The target was the exodeoxyribonuclease 7 small subunit from Oscillospiraceae.

Target sequence: MEKINYEKAVARLEEITDKLENGNLPLEEMMKLYEEGTALAAKCSKMLDAAQLKITELSAGKAKNDD

Starting antibody Fv, with its heavy chain (HC) and light chain (LC) each numbered sequentially: VH: EVQLQESGPSLVKPSQTLSLTCSVTGDSITSGEWNWIRKFPGNKLEYMGYIDSDGDTFYSPSLKSRISITRDTSKNQHYLQLNSVTSEDTATYYCASLGDSSEAIKGYWGQGTTLTVSS VL: DIVMTQSHKFMSTSVGHRVSITCKASQDVDIDLAWYQQKPGQSPKLLIYWISIRNTGVPDRFTGSGSGTDFTLTISNVQSEDLADYFCQQSFTDSTTFGGGTKLEIK

Predicted complex (target, then binder):
Amino acid sequence: MEKINYEKAVARLEEITDKLENGNLPLEEMMKLYEEGTALAAKCSKMLDAAQLKITELSAGKAKNDD
Amino acid sequence: EVQLQESGPSLVKPSQTLSLTCSVTGDSITSGEWNWIRKFPGNKLEYMGYIDSDGDTFYSPSLKSRISITRDTSKNQHYLQLNSVTSEDTATYYCASLGDSSEAIKGYWGQGTTLTVSS
Amino acid sequence: DIVMTQSHKFMSTSVGHRVSITCKASQDVDIDLAWYQQKPGQSPKLLIYWISIRNTGVPDRFTGSGSGTDFTLTISNVQSEDLADYFCQQSFTDSTTFGGGTKLEIK
Repeated sequence: MEKINYEKAVARLEEITDKLENGNLPLEEMMKLYEEGTALAAKCSKMLDAAQLKITELSAGKAKNDD
Repeated sequence: EVQLQESGPSLVKPSQTLSLTCSVTGDSITSGEWNWIRKFPGNKLEYMGYIDSDGDTFYSPSLKSRISITRDTSKNQHYLQLNSVTSEDTATYYCASLGDSSEAIKGYWGQGTTLTVSS
Repeated sequence: DIVMTQSHKFMSTSVGHRVSITCKASQDVDIDLAWYQQKPGQSPKLLIYWISIRNTGVPDRFTGSGSGTDFTLTISNVQSEDLADYFCQQSFTDSTTFGGGTKLEIK
């Protein structure tokens, strides 16, 4: 199980994107925000893949149990 | 600035229940996960469990039969209860926010409180 | 539980040198790998999260690397204040586990 909350990760990604688009940050800070954004996007993608797999498993079980 | 402070007894007898309080300032305990970790005299860290923003808990499997983590949101405190302690529970106990991806992760820890279990 | 192994319990170095502390996970932990520093008499302090991202205020002489099961904390230009215990931590599962620690001594 992961400790990351999907909704909070997406909110942080939106915040990071807004900050990077404004372009008023020191280079060092922009680089750190880019690193965080890349990592969060990868984690969000993995969390979505795990959720899709779980939905597929439930649908397969539901199909086996349908009337 | 988020600060955590552990409080409770420093000495407990075998078979008794350990009860510790974590007081949090600078953030609400309804926003994030709030953890208990302990450090044994041999310098080994053991994760004990958490209470999340919804009040749901997770307990380490090795402690699940003896541990309880609760909270009082009006006092902004969370609590550790460990039943049936033995000398092997002698450790320094920390409460911590280990951070998640939704915040600038800083890993806030309390200063720790040392608890000895002895006759 | 995922076992985190730090193969060296003690390491010794000198100011200005470079040291690498290793950590091995018993299974793939994705990016959910962190490094902590605990100086004598202090609480643990987060250095690195998600393998390689430095926490705010951490000097750039601390770098994290690795993937999957094999991870490294590298300290370049070691300073006398780097005397501490260093722990890796996985948070891939709710049953979070820590490495056994590596004590860095400065001669």

All structures and binding outcomes here were computed, and none was measured in an experiment.

## Trial 1: LC D32->W and I53->D

LC D32, in CDR-L1, formed a salt bridge with target K43, while LC I53, in CDR-L2, rested against target E35 and E36. Here the swaps D32->W and I53->D lowered predicted binding, and the starting design remained the incumbent.

The variant could not be placed reliably on the target. Tryptophan gave up a charge pair and aspartate brought a negative charge toward two glutamates, so either could have been responsible.

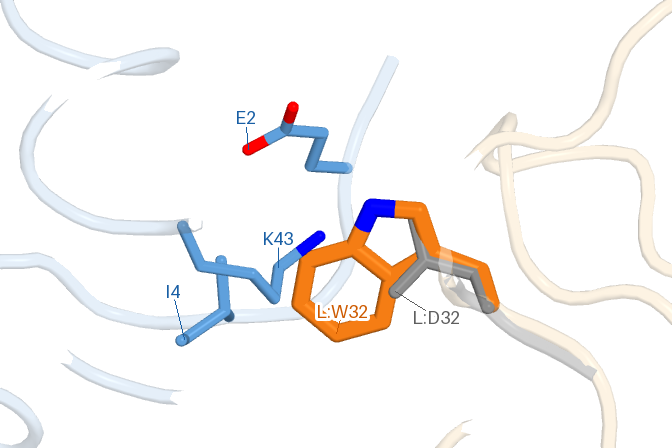
LC D32->W overlaid on the earlier pose near target E2, I4 and K43, with the old side chain gray, the new one orange and target residues blue. Each close-up shows one of several predicted models, with close polar atoms joined by dashes; some don't hold up in repeat predictions, and the text doesn't count them.

## Trial 2: LC Y49->R

The framework residue LC Y49 lay against target E36 and hydrogen-bonded to it. Computed against the incumbent, Y49->R was negative for binding.

No dependable pose emerged. Arginine could in principle pair with E36, but it may have been a poor substitute for a rigid ring, and target K32 nearby carried a like charge.

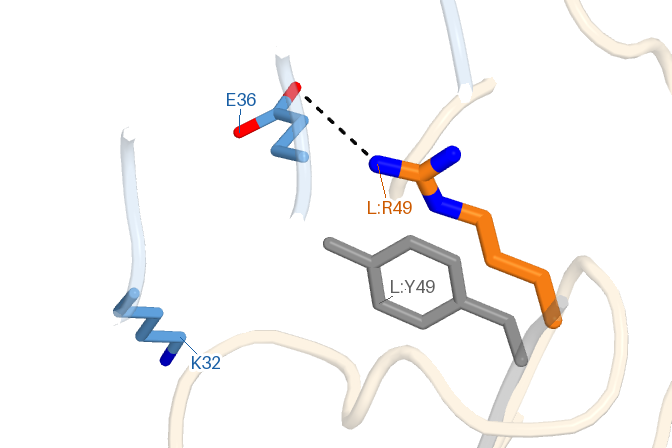
LC Y49->R with target K32 and E36.

## Trial 3: LC Y49->S

The next swap, LC Y49->S, put a small hydroxyl side chain in place of the tyrosine touching target E36. Afterward, the binder was predicted to hold the target more loosely than the incumbent did.

Its position was again uncertain. Together, the two replacements suggested that this site needed tyrosine's combination of reach, flat surface and hydrogen bonding.

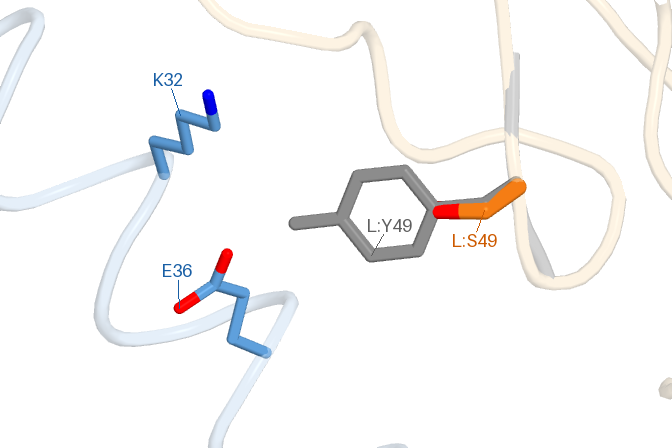
LC Y49->S overlaid on the earlier pose, with target K32 and E36.

## Trial 4: LC D32->E and F92->Y

LC D32 paired with target K43, and LC F92, in CDR-L3, only grazed target M1 and E2. Predicted binding after D32->E and F92->Y was far better than the incumbent's, and both swaps were carried forward.

LC E32 kept the K43 salt bridge, although it sat near the like charge of target E2. LC Y92 packed against E2 and made a backbone-to-backbone hydrogen bond with target K3. HC D100 also gained a salt bridge to K3, while LC I31 lost contact with target A39. A firmer hold on the target's N-terminal loop probably explained the gain, but neither swap was tested alone.

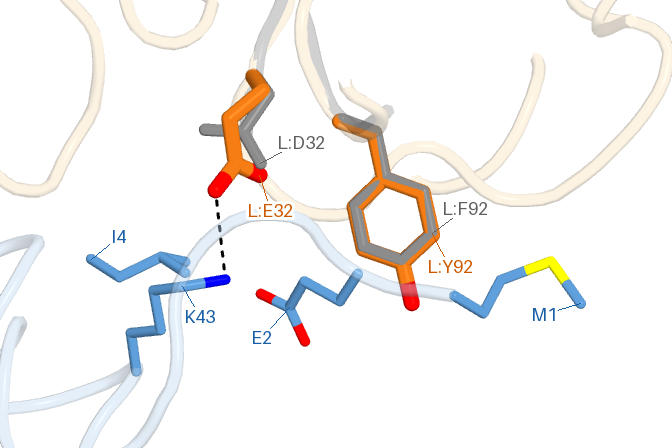
LC F92->Y and D32->E, with the old binder overlaid on the new pose beside target M1, E2, I4 and K43.

## Trial 5: LC D30->Y

In the new incumbent, LC D30 of CDR-L1 bridged target K43 and K46 while lying close to the acidic target E2. The D30->Y variant's predicted affinity sank far below the incumbent's.

The complex had no convincing arrangement. Losing two salt bridges apparently outweighed any relief from repulsion by E2.

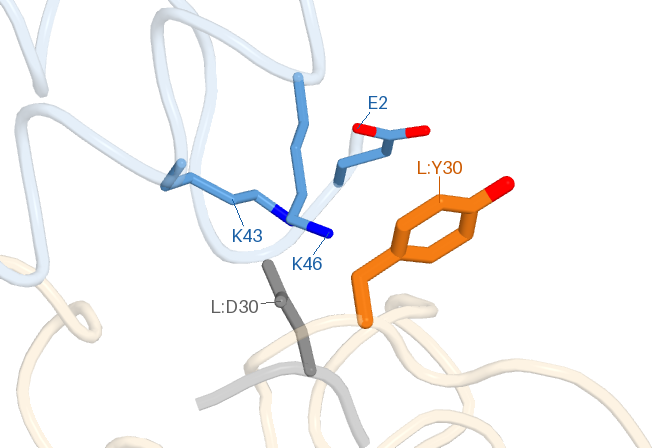
LC D30->Y with target E2, K43 and K46.

## Trial 6: HC S102->N and LC R54->Q

HC S102, in CDR-H3, sat against target K8, and LC R54, in CDR-L2, just brushed target K32. Here S102->N and R54->Q sharply lowered predicted binding.

The binding mode was unresolved. Asparagine may have fitted poorly beside K8, or the arginine may have helped shape its own loop; the paired swaps left this open.

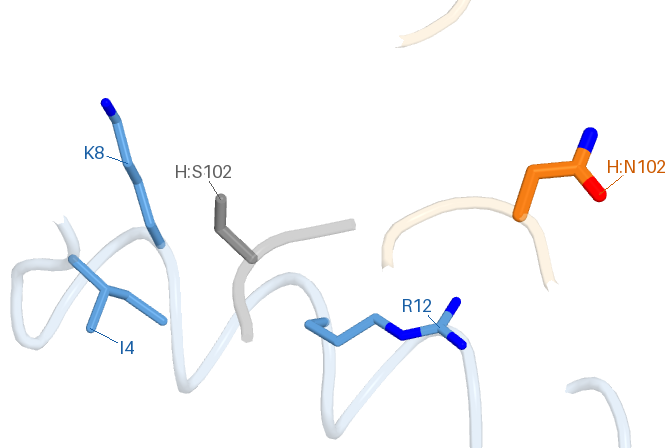
HC S102->N overlaid on the earlier pose, with target I4, K8 and R12.

## Trial 7: HC S102->N and LC E32->R

HC S102->N, at the contact with target K8, was next combined with LC E32->R, at a residue that paired with target K43 and lay near target E2. The computed outcome relative to the incumbent was strongly negative for binding.

No trustworthy pose was found. The charge reversal would have turned attraction to K43 into repulsion, though the asparagine could also have contributed.

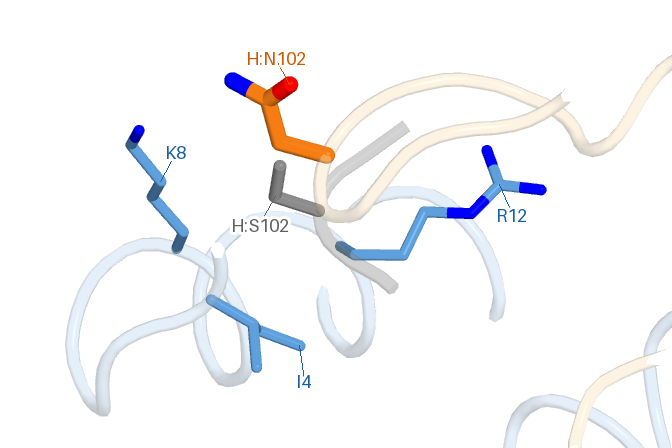
HC S102->N with target I4, K8 and R12.

## Trial 8: LC T93->S

LC T93, in CDR-L3, made only glancing contact with target M1 and K3. After T93->S, the binder was predicted to grip the target much more loosely than the incumbent did.

The serine had no lasting target contact, and the bridge from HC D100 to target K3 disappeared. This was a large effect for one methyl group; perhaps threonine's branching had steadied the loop next to LC Y92.

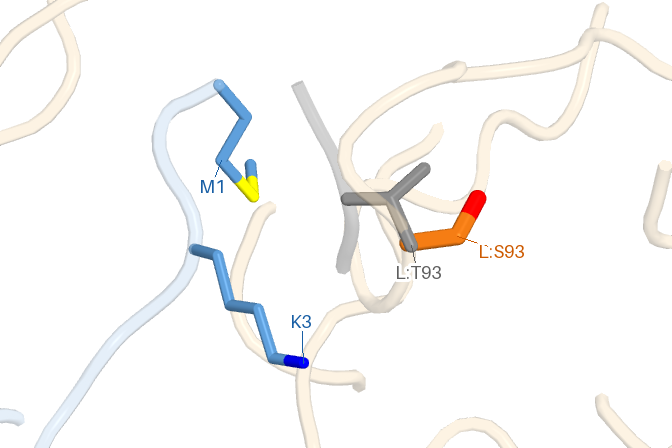
LC T93->S with target M1 and K3.

## Trial 9: HC E103->D and LC Y92->W

HC E103, in CDR-H3, scarcely reached target R12, whereas LC Y92 lay against target E2 and bonded through its backbone to target K3. Modelled binding after E103->D and Y92->W was far worse than the incumbent's.

The variant's placement was unreliable. The bulkier tryptophan may have disturbed the backbone pairing, but its effect could not be separated from that of the shorter acid.

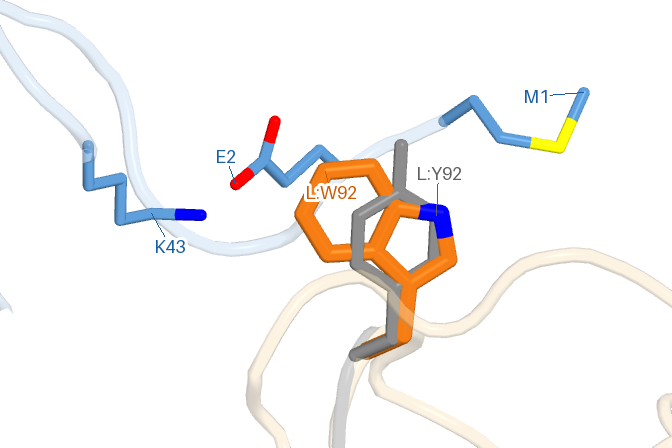
LC Y92->W overlaid on the earlier pose, with target M1, E2 and K43.

## Trial 10: LC I53->L and S91->T

LC I53 rested on target E35 and E36, and LC S91, in CDR-L3, lightly touched target K3. With I53->L and S91->T, expected affinity fell far below the incumbent's.

No clear pose remained to explain why. Both swaps preserved chemical character but changed branching near the backbone, which can matter in a close fit.

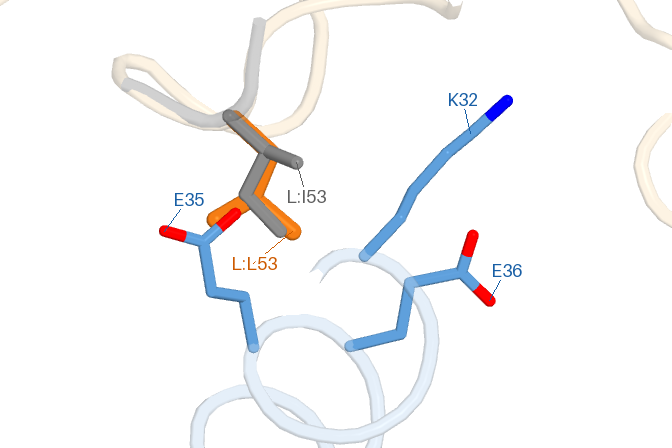
LC I53->L overlaid on the earlier pose, with target K32, E35 and E36.

## Trial 11: HC Y50->I and S102->I

HC Y50, in CDR-H2, leaned on target K3, and HC S102 on target K8. Here Y50->I and S102->I kept predicted binding about steady, and the incumbent was retained.

HC I102 packed against target I4, R12 and L40, with a backbone hydrogen bond to R12. HC K106 gained a bridge to target E36 but approached the like charge of R12, and LC T56 reached target E28. Meanwhile, HC I50 hardly touched K3, HC E33 and D100 lost their bridges to it, and HC S101 left I4. Gains along the helices seemed to offset losses at the N-terminal loop.

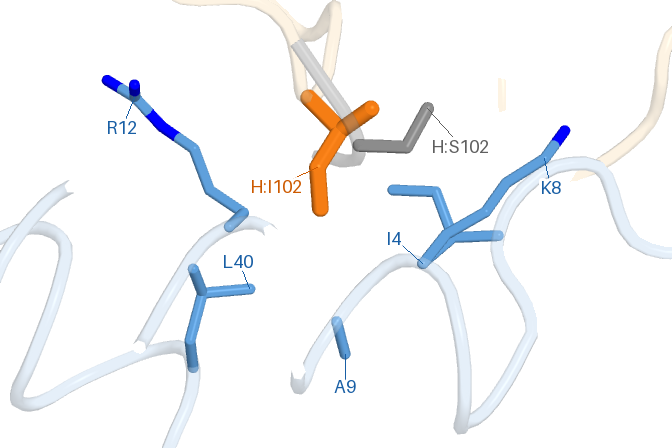
HC S102->I with target I4, K8, A9, R12 and L40.

## Trial 12: LC I53->T

LC I53->T placed a smaller, polar residue at the contact with target E35 and E36. Computed against the incumbent, the swap was strongly negative for binding.

The variant found no settled position. Threonine kept the branching but offered less nonpolar surface, suggesting that isoleucine's fit against the glutamates' carbon stems mattered. That reading was also consistent with the earlier aspartate and leucine variants.

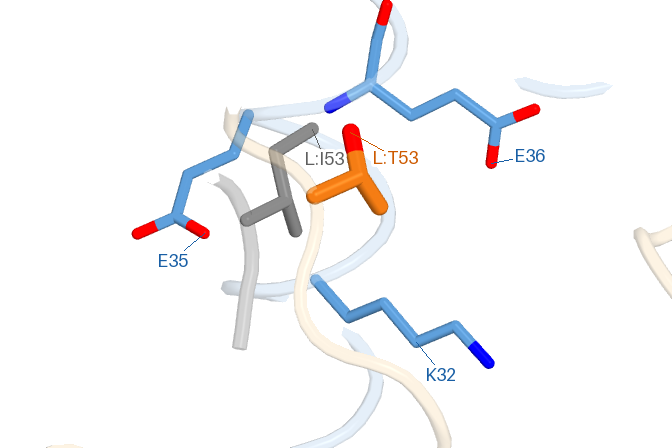
LC I53->T with target K32, E35 and E36.

## Trial 13: HC E103->R

HC E103->R reversed the charge of a residue with only marginal contact to target R12. After this swap, the binder was predicted to hold the target more tightly, and the variant became the incumbent.

HC R103 packed along target K3 and I4, despite sharing K3's charge. HC S101 traded its I4 contact for a backbone-to-backbone hydrogen bond with target N5, HC A104 settled against R12, and LC E32 was no longer close to target E2. These gains apparently outweighed the lost bridge from HC D100 to K3. Arginine's long stem probably mattered more than its charge.

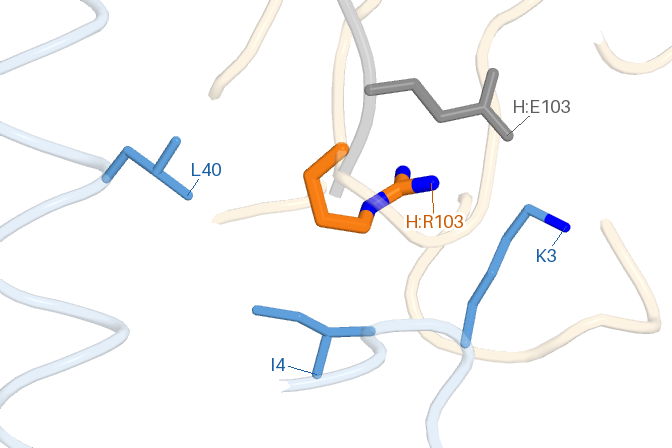
HC E103->R, with the old binder overlaid on the new pose beside target K3, I4 and L40.

## Trial 14: HC S102->Q and A104->V

In CDR-H3, HC S102 touched target K8 and HC A104 touched target R12. Predicted binding after S102->Q and A104->V was much worse than the incumbent's.

Both contacts survived, and LC E32 gained one with target I4. However, HC S101 lost its backbone bond to target N5, and LC D94 lost a salt bridge to target K3. The larger side chains may have shifted the loop.

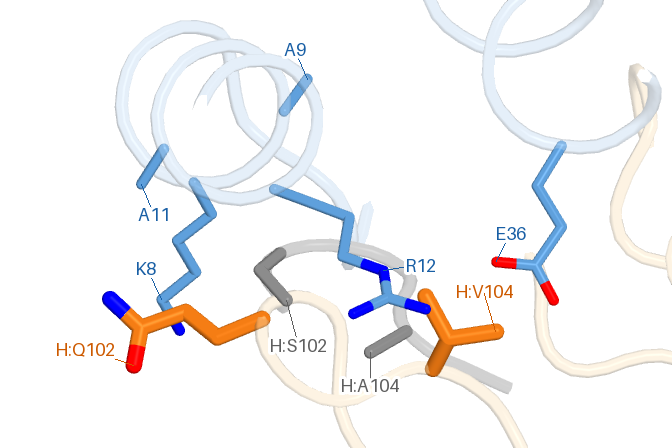
HC S102->Q and A104->V with target K8, A9, A11, R12 and E36.

## Trial 15: LC D30->Y

LC D30->Y was tried in the updated incumbent, where the aspartate still bridged target K43 and K46. The variant's computed affinity dropped far below the incumbent's.

Again there was no credible pose, supporting the inference that these two lysines needed an acidic partner.

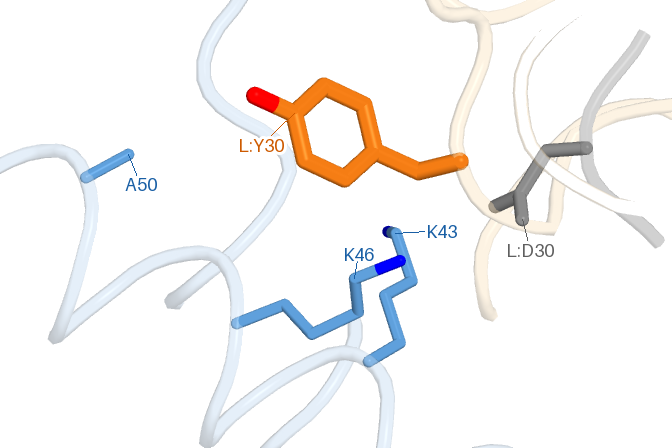
LC D30->Y with target K43, K46 and A50.

## Trial 16: HC S102->Q and LC D30->Y

This trial combined HC S102->Q, beside target K8, with LC D30->Y, opposite target K43 and K46. Here the swaps greatly lowered predicted binding.

The pose was undetermined. D30->Y had been damaging enough alone, so little could be learned about the glutamine.

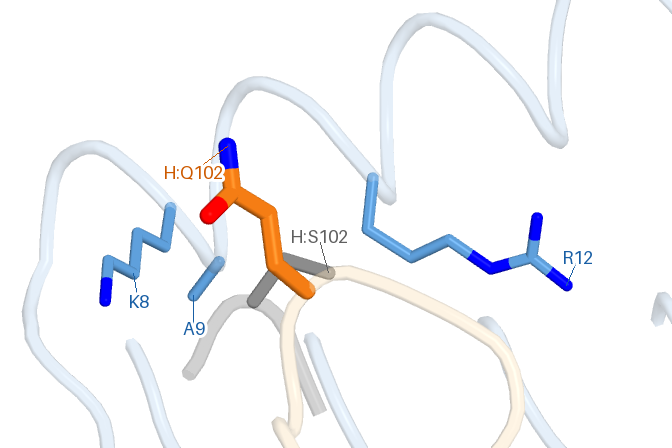
HC S102->Q with target K8, A9 and R12.

## Trial 17: HC S102->Q

HC S102->Q was then made by itself at the contact with target K8. Relative to the incumbent, the computed outcome was strongly negative for binding.

The glutamine still touched K8, while HC S101 gained packing on target I4 and LC D94 on target K3. But the backbone bond from S101 to target N5 vanished, as in trial 14, and HC R103 moved off K3. Glutamine probably displaced the loop. Size alone was an incomplete explanation, since isoleucine had been tolerated alongside HC Y50->I in an earlier incumbent.

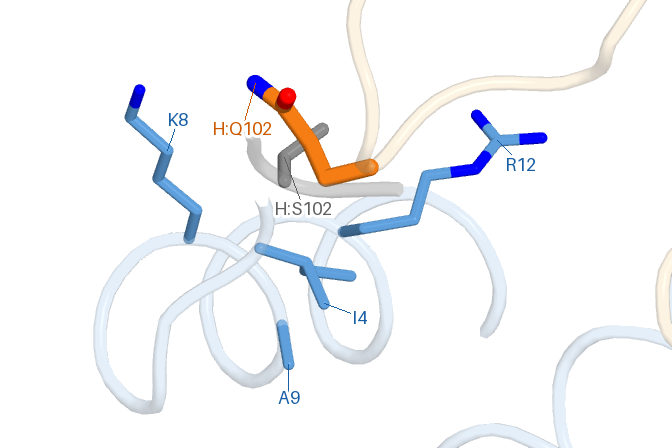
HC S102->Q with target I4, K8, A9 and R12.

## What the predictions favored

The best design came from trial 13 and carried LC D32->E, LC F92->Y and HC E103->R. Its predicted binding was far better than the starting design's, with moderate confidence in the modelled interface.

Final sequence: VH: EVQLQESGPSLVKPSQTLSLTCSVTGDSITSGEWNWIRKFPGNKLEYMGYIDSDGDTFYSPSLKSRISITRDTSKNQHYLQLNSVTSEDTATYYCASLGDSSRAIKGYWGQGTTLTVSS VL: DIVMTQSHKFMSTSVGHRVSITCKASQDVDIELAWYQQKPGQSPKLLIYWISIRNTGVPDRFTGSGSGTDFTLTISNVQSEDLADYFCQQSYTDSTTFGGGTKLEIK

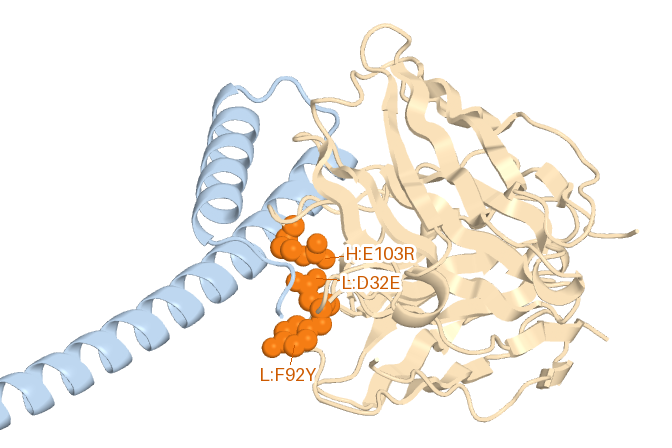
The final complex, with the target pale blue, the binder pale orange and side chains that differ from the start as orange spheres.

On the target's helices, the predictions favored acids at LC 30 and 32 facing K43, with LC D30 also reaching K46. The patch spanning target E35, E36, A39 and L40 suited the aromatic and nonpolar side chains of LC Y49, W50 and I53. LC T56 and the backbone of LC G57 added hydrogen bonds around target E28, E29 and K32.

At the target's N-terminal loop, the favored design made backbone bonds from LC Y92 to K3 and from HC S101 to N5. It placed the acids HC E33 and LC D94 beside K3 and the long HC R103 along K3 and I4, while the small HC S102 and A104 met the neighboring helix at K8 and R12.

The predictions argued against tyrosine at LC 30, arginine or serine at LC 49, threonine at LC 53, serine at LC 93 and glutamine at HC 102. Overall, they favored preserving the charge pairs and close packing on the helices while strengthening the hold on the N-terminal loop.